Designing a nanobody against restriction endonuclease subunit S

An arginine on one loop of the target meets all three binding loops (CDRs) of the starting nanobody. That target is restriction endonuclease subunit S from Lactobacillales, or possibly one domain of it. All structures and binding effects described here come from computer prediction, not laboratory measurement.

Target sequence: MLYNNIIGTSDTQTEILNSIADIVMGQSPKSDTYNTSALGLPLLNGAADFRGTIAPTKWTSDSKKIVNSGSYIFGVRATIGLTTKVFDTYAIGRGTGSATAIRPYFDEFLYFVLEDLFDFYSKSASGTVYVNLSKKDFESYKFKLPDRDQIKKYHYAAKPIMELVHSKNDEITSLQTLRDILLPKLMSGEFSVSSYTTK

Starting nanobody: EVQLLESGGGEVQPGGSLRLSCAASGFTISDYDMHWYRQAPGKQREWVSTIFEFGDTQYASSVKGRFTISRDNAKNTLYLQMSSLRAEDTAVYYCAKDNDDPDSDDLIDYWGQGTLVTVKP

Co-folded model of the target and the binder:
Amino acid sequence: MLYNNIIGTSDTQTEILNSIADIVMGQSPKSDTYNTSALGLPLLNGAADFRGTIAPTKWTSDSKKIVNSGSYIFGVRATIGLTTKVFDTYAIGRGTGSATAIRPYFDEFLYFVLEDLFDFYSKSASGTVYVNLSKKDFESYKFKLPDRDQIKKYHYAAKPIMELVHSKNDEITSLQTLRDILLPKLMSGEFSVSSYTTK
Amino acid sequence: EVQLLESGGGEVQPGGSLRLSCAASGFTISDYDMHWYRQAPGKQREWVSTIFEFGDTQYASSVKGRFTISRDNAKNTLYLQMSSLRAEDTAVYYCAKDNDDPDSDDLIDYWGQGTLVTVKP
């Protein structure tokens, strides 16, 4: 893995996650602020809302915590991880956390630091221990930070790969949206090639 | 104010079943994650099960397949259906409301008083 090669072959220092990222733990709005009419912000309450694609089913008029484009989201309750980059603004609920790089060139490196974090906590869990990540679990997480030049090299190497992954996800989402708009019209006959255009 | 009132505990034979209830007041149960914990004599309190606000459930490995957590939002009540009970399930069972403050170090906001479950040896 490109990330592992950088860590294994360079001078590194132990740092805490907050030194490279701003961590926001979600807070669910009250359920009486939810709607299905796209009023307010789309709500990502937990990993089920972004398993595979970002697919919120609810909106809220009273967001408590938000995430902006360019940040990562992940599950912190029930399902842990599923690190996903967002390209819009969302309200984030109790089961969703977010991380935003606070230094230039760190966006791609941050993704893999988060994946290492989730792998670490998954191996530390026992079957009798409630698995739920708190803000403190992120703040106490230590990792090896390469020097600035190696972070920059990683950024340039990883960015095109991560952009390709995003492009494939956008293509899938666009096709799903087209299916969901057109299929009901096809099944209802609304797409008939009307006689007023052929007569 | 917030109150959590457990009931349904009692004495049961091995292999038996019990249903615990937790009547909540002072908040809407479906707006929060809700938990069951238990504490056997001389042991630390341990997590048993969670029902998340969004409906997903989670279980400790020791009870998975035997216990079912659920809620009735109309009655504002949390349940734990316990089956195939074993002697090691003997404990005081506590209902717990998750802490809504994402910046708090405390995971649990409020505890119930507990209900005793005794499974005969």

Numbering is sequential along each chain and follows no antibody scheme. The arginine is the target's Arg94, in a site made mostly of loops that also includes Arg77, Ala78 and several lysines. Each variant mutates the binder and is compared with the incumbent, the best design so far.

Binder Phe54, in CDR2, rests against target Asn45 and Ala78. Is Phe54→Val predicted to improve or worsen binding?

Result: It worsens predicted binding, and the starting design stays. The variant cannot be placed reliably on the target, so its contacts are unknown. Valine may cover too little surface to replace the ring in this background.

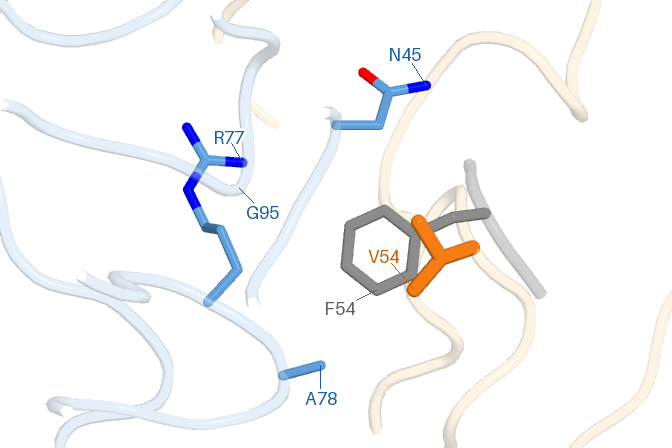
Phe54→Val, with the old side chain gray, the new one orange, and target Asn45, Arg77 and Ala78 blue. Each close-up shows one of several predicted models, with close polar atoms joined by dashes; the discussion ignores those that don't recur across predictions.

Binder Gln58, in CDR2, hydrogen-bonds to the backbone of target Ala78. Does Gln58→Lys damage modelled binding?

Result: It doesn't; predicted binding is about the same, and the incumbent stays. Lysine lies against target Ala78 and Tyr130 and bonds to both backbones. Binder Glu53 loses its bond to target Asn45, which may offset the gain.

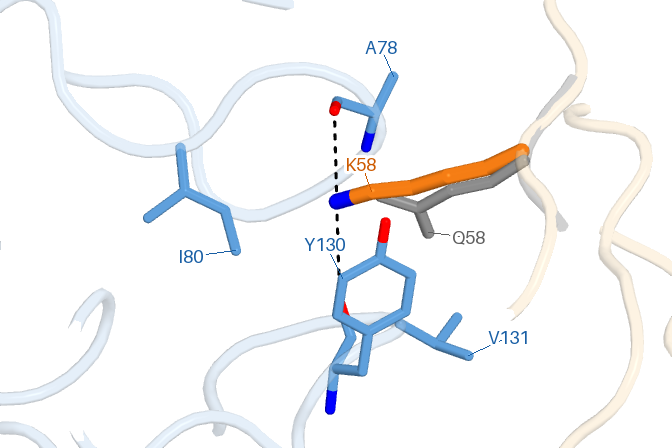
Gln58→Lys beside target Ala78, Ile80, Tyr130 and Val131.

Binder Phe54 touches target Asn45 and Ala78, and binder Gln58 bonds to the latter's backbone. Does combining Phe54→Val with Gln58→Lys help or harm?

Result: It helps predicted binding, and both mutations enter the incumbent. Val54 only grazes target Asn45, while Lys58 bonds to the backbones of target Arg77, Ala78 and Tyr130. Binder Trp47, Thr50 and Phe52 gain contact with target Val131. Neither mutation helps alone, so the smaller valine may let CDR2 settle where lysine can secure it.

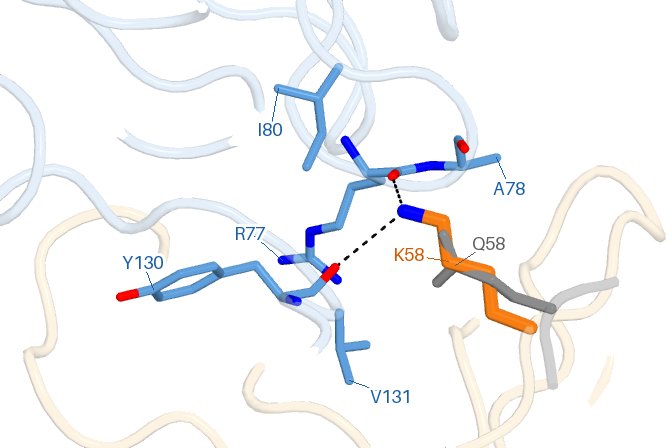
Gln58→Lys in the double variant, with target Arg77, Ala78, Tyr130 and Val131.

Binder Pro102, in CDR3, sits against target Met25 and Gln27. How would you characterise the outcome of Pro102→Asn?

Result: Impaired binding is predicted, so proline stays. Asparagine still touches target Met25, and it bonds to target Arg77 and the backbones of Gly26 and Arg94. These added bonds do not explain the decline; they may fail to repay the cost of stripping water from the amide.

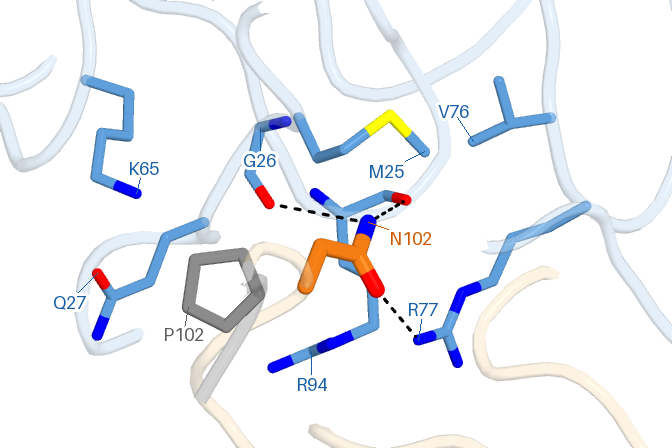
Pro102→Asn among target Met25, Gly26, Gln27, Arg77 and Arg94.

Binder Ser30, in CDR1, has no lasting contact with the target. Should Ser30→Asp be considered a gain-of-binding variant?

Result: No, the predicted effect is neutral, and the mutation is dropped. Aspartate finds no partner either, and binder Thr50 and Phe52 lose touch with target Val131. The new charge probably lies too far from the target to matter.

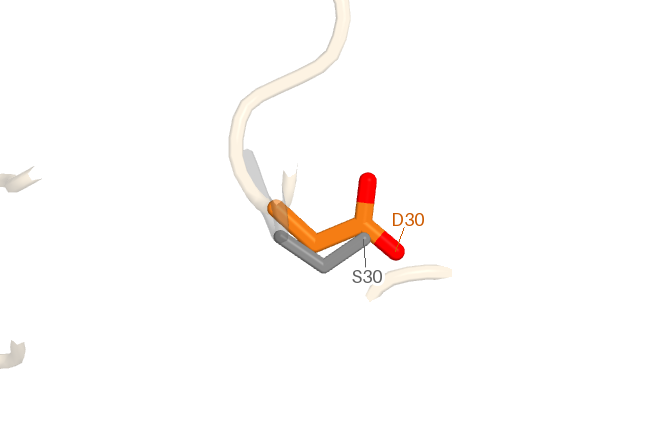
Ser30→Asp, with no target residue near enough to be drawn.

Binder Phe52, in CDR2, presses against target Arg77, Ala78 and Val131. Does Phe52→Lys improve or worsen binding?

Result: It worsens computed binding, and phenylalanine stays. Lysine keeps only target Ala78, while binder Trp47 and Thr50 also lose target Val131. New contacts elsewhere do not compensate. A flexible, positive chain is probably a poor substitute for a ring beside the target's positive Arg77.

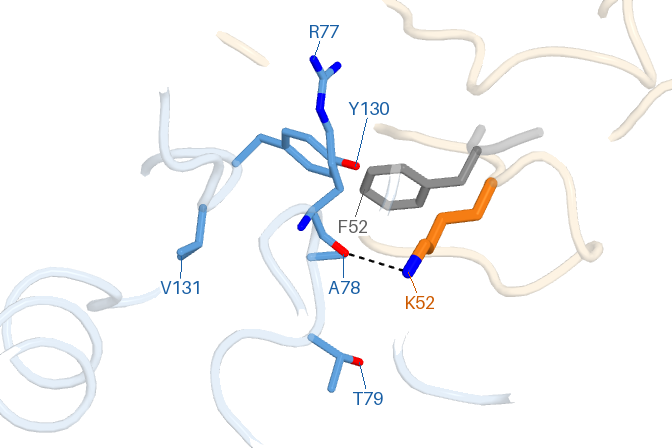
Phe52→Lys near target Arg77, Ala78, Tyr130 and Val131.

Binder Pro102 still lies against target Met25 and Gln27. Does Pro102→Thr damage binding?

Result: It doesn't; predicted binding improves, and Thr102 joins the incumbent. Threonine hydrogen-bonds to the backbones of target Met25 and Gly26. Binder Tyr32, Asp98 and Asn99 gain contacts with target Arg94, although binder Asp31 loses one. Since asparagine also forms bonds here yet fares worse, the benefit probably reflects the fit of a compact, branched side chain with a hydroxyl.

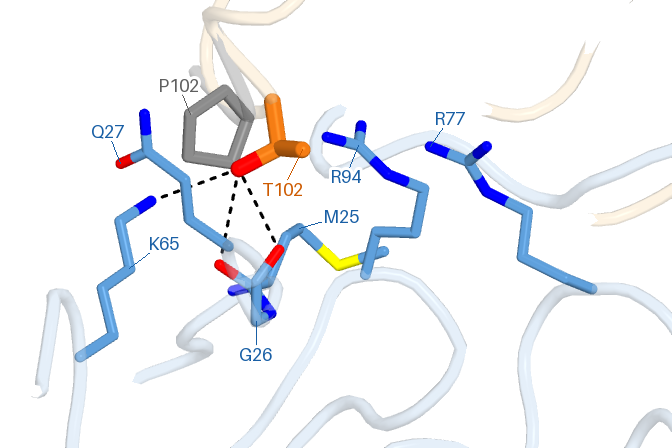
Pro102→Thr with target Met25, Gly26, Gln27 and Arg94.

Binder Val54 touches target Asn45, and binder Thr102 bonds to the backbones of target Met25 and Gly26. Do Val54→Asp and Thr102→Asn together help or harm?

Result: They harm predicted binding greatly, and neither is kept. Asp54 merely brushes target Ala78, and Asn102 repeats its earlier contacts. Binder Tyr32 loses target Arg94, and binder Glu53 loses its bond to target Ser28. Asparagine's earlier showing makes it a suspect, but the two effects cannot be separated here.

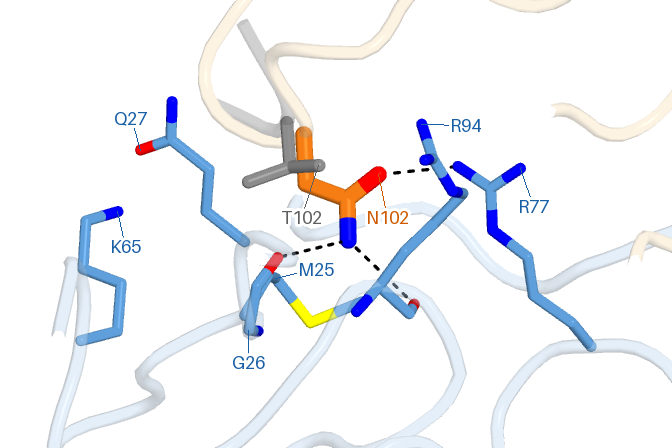
Thr102→Asn in the double variant, with target Met25, Gly26, Arg77 and Arg94.

In the incumbent, binder Phe52 rests on target Arg77 and Ala78. What is the binding outcome of Phe52→Ile?

Result: Severely impaired binding is predicted, and the incumbent stands. No dependable arrangement of the complex emerges, so there are no contacts to inspect. Isoleucine is hydrophobic too, which suggests that the ring's flat shape or reach matters.

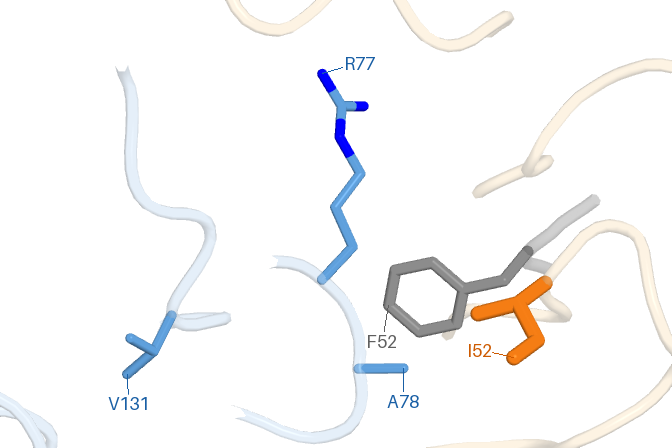
Phe52→Ile alongside target Arg77, Ala78 and Val131.

Binder Asp98, in CDR3, forms salt bridges with target Arg77 and Arg94. Is Asp98→Glu a gain-of-binding variant?

Result: No, it is predicted to lose binding, so aspartate stays. Glutamate holds target Arg77 but not Arg94, and binder Asp100 loses a salt bridge to target Lys30. The charge is unchanged, so the extra length probably moves the carboxylate from where it can serve both arginines.

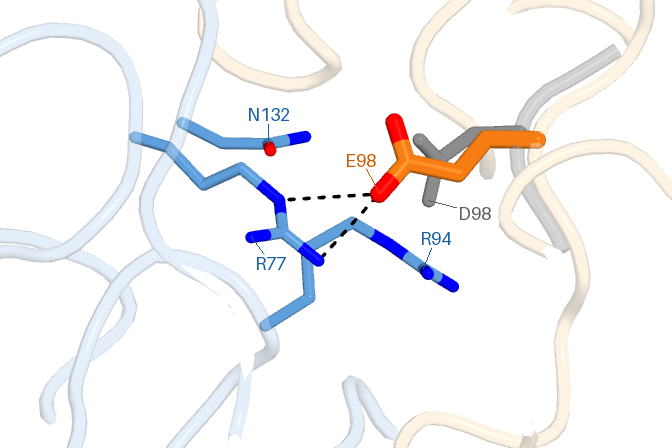
Asp98→Glu with target Arg77, Arg94 and Asn132.

The ring of binder Phe52 contacts target Arg77 and Ala78. Can you tell whether Phe52→Tyr improves or worsens binding?

Result: It improves modelled binding, and Tyr52 is carried forward. Tyrosine keeps both contacts and adds a hydrogen bond to the backbone of target Val131. Binder Trp47 and Lys58 gain contact with target Val129, though binder Asp100 again loses target Lys30. Unlike lysine or isoleucine, tyrosine preserves the ring, and its hydroxyl probably supplies an extra anchor.

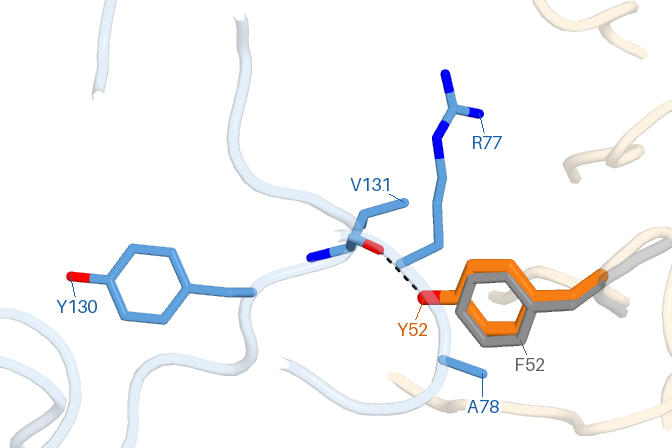
Phe52→Tyr beside target Arg77, Ala78, Tyr130 and Val131.

Binder Asp105, in CDR3, makes a salt bridge with Lys136 on a target helix. Does Asp105→Gln damage binding?

Result: It does; predicted binding suffers, and aspartate is retained. Glutamine makes no persistent contact. Binder Thr50 and Lys58 also lose contacts along target Val129 to Val131, while binder Tyr52 gains a bond to target Asn132. Losing the charge pair is the likeliest cause.

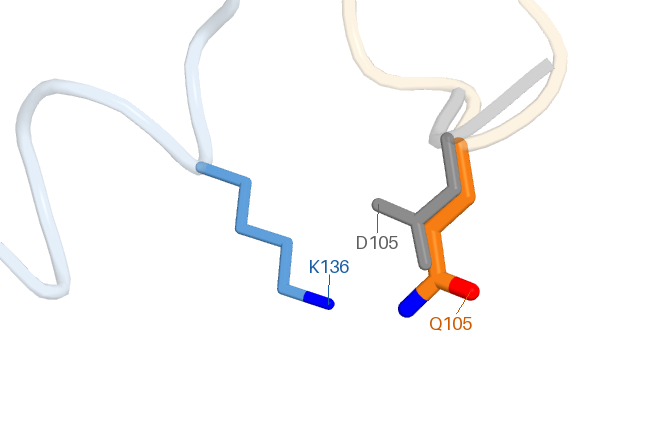
Asp105→Gln with target Lys136.

Binder Tyr32, in CDR1, leans on target Arg94. Does Tyr32→Thr help or harm?

Result: It harms predicted binding severely, so tyrosine stays. Threonine hydrogen-bonds to target Arg94, and the contacts of binder Thr50, Tyr52 and Lys58 shift as in the preceding variant. A small polar side chain apparently cannot replace a broad ring against this arginine.

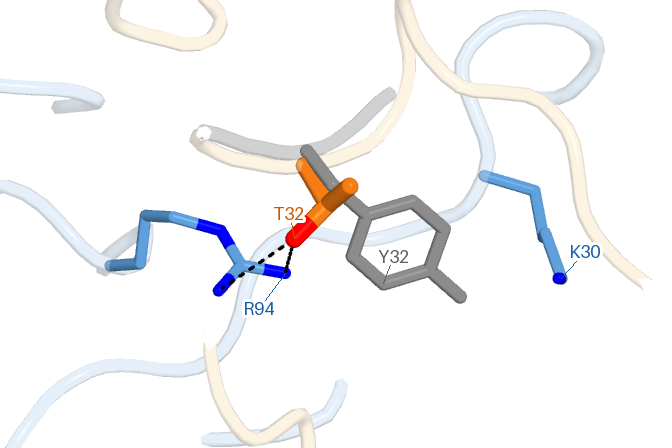
Tyr32→Thr near target Lys30 and Arg94.

Binder Asp100, in CDR3, hydrogen-bonds to target Gln27 through both its backbone and its side chain. How would you characterise the outcome of Asp100→Gln?

Result: Greatly impaired binding is predicted, and the incumbent holds. Glutamine hardly reaches target Gln27, and binder Trp47, Thr50 and Lys58 lose contacts with target Val129 or Val131. The short carboxylate may both position CDR3 and suit the positive surroundings.

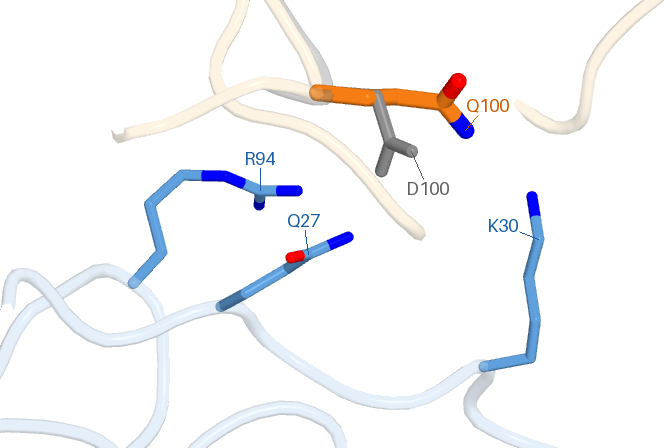
Asp100→Gln with target Gln27, Lys30 and Arg94.

Binder Lys58 bonds to the backbones of target Arg77, Ala78 and Tyr130 and rests on Ala78 and Val129. Binder Asp103, in CDR3, pairs with target Lys65 and Lys135. Do Lys58→Phe and Asp103→Tyr together make a gain-of-binding variant?

Result: No, a large loss of binding is predicted, and both are discarded. The complex cannot be modelled with confidence. Phenylalanine lacks lysine's hydrogen-bond donor and tyrosine lacks aspartate's charge, so either or both could be responsible.

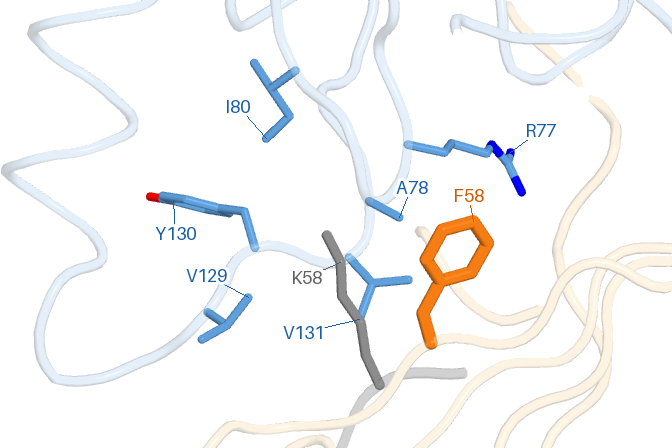
Lys58→Phe in the double variant, with target Arg77, Ala78, Val129 and Tyr130.

The best design carries Phe52→Tyr, Phe54→Val, Gln58→Lys and Pro102→Thr. It is predicted to bind far better than the start, and its interface is modelled with confidence.

Final sequence: EVQLLESGGGEVQPGGSLRLSCAASGFTISDYDMHWYRQAPGKQREWVSTIYEVGDTKYASSVKGRFTISRDNAKNTLYLQMSSLRAEDTAVYYCAKDNDDTDSDDLIDYWGQGTLVTVKP

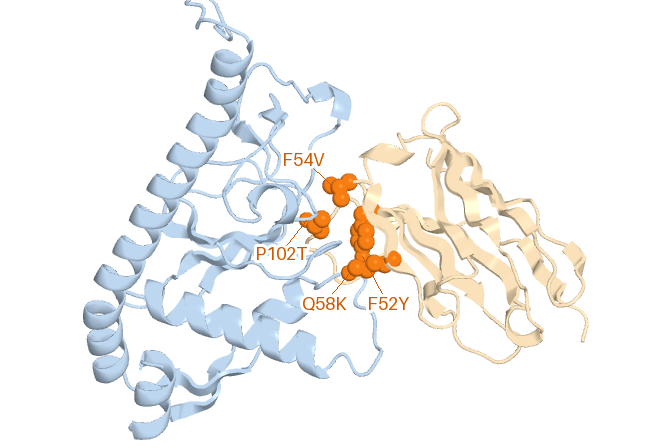
The whole final complex, with the target pale blue, the binder pale orange and the side chains that differ from the start as orange spheres.

The predictions favor a binder that meets this positively charged site with well-placed acids. Binder Asp33, Glu53 and Asp98 engage target Arg77 or Arg94, binder Asp103 and Asp105 pair with target lysines, and binder Asp100 holds target Gln27. They also favor aromatic rings against the arginines, with tyrosine at binder positions 32 and 52. Exposed target backbone suits hydrogen-bond donors: the binder's Tyr52, Thr102 and Lys58, the last paying off when paired with Val54.

The predictions argue against removing the rings at binder positions 32 and 52, lengthening Asp98, replacing Asp100 or Asp105 with glutamine, putting asparagine at 102, or making 58 and 103 aromatic together. Extra charge or extra hydrogen bonds alone are not enough to improve predicted binding; the side chain's length and shape must also fit.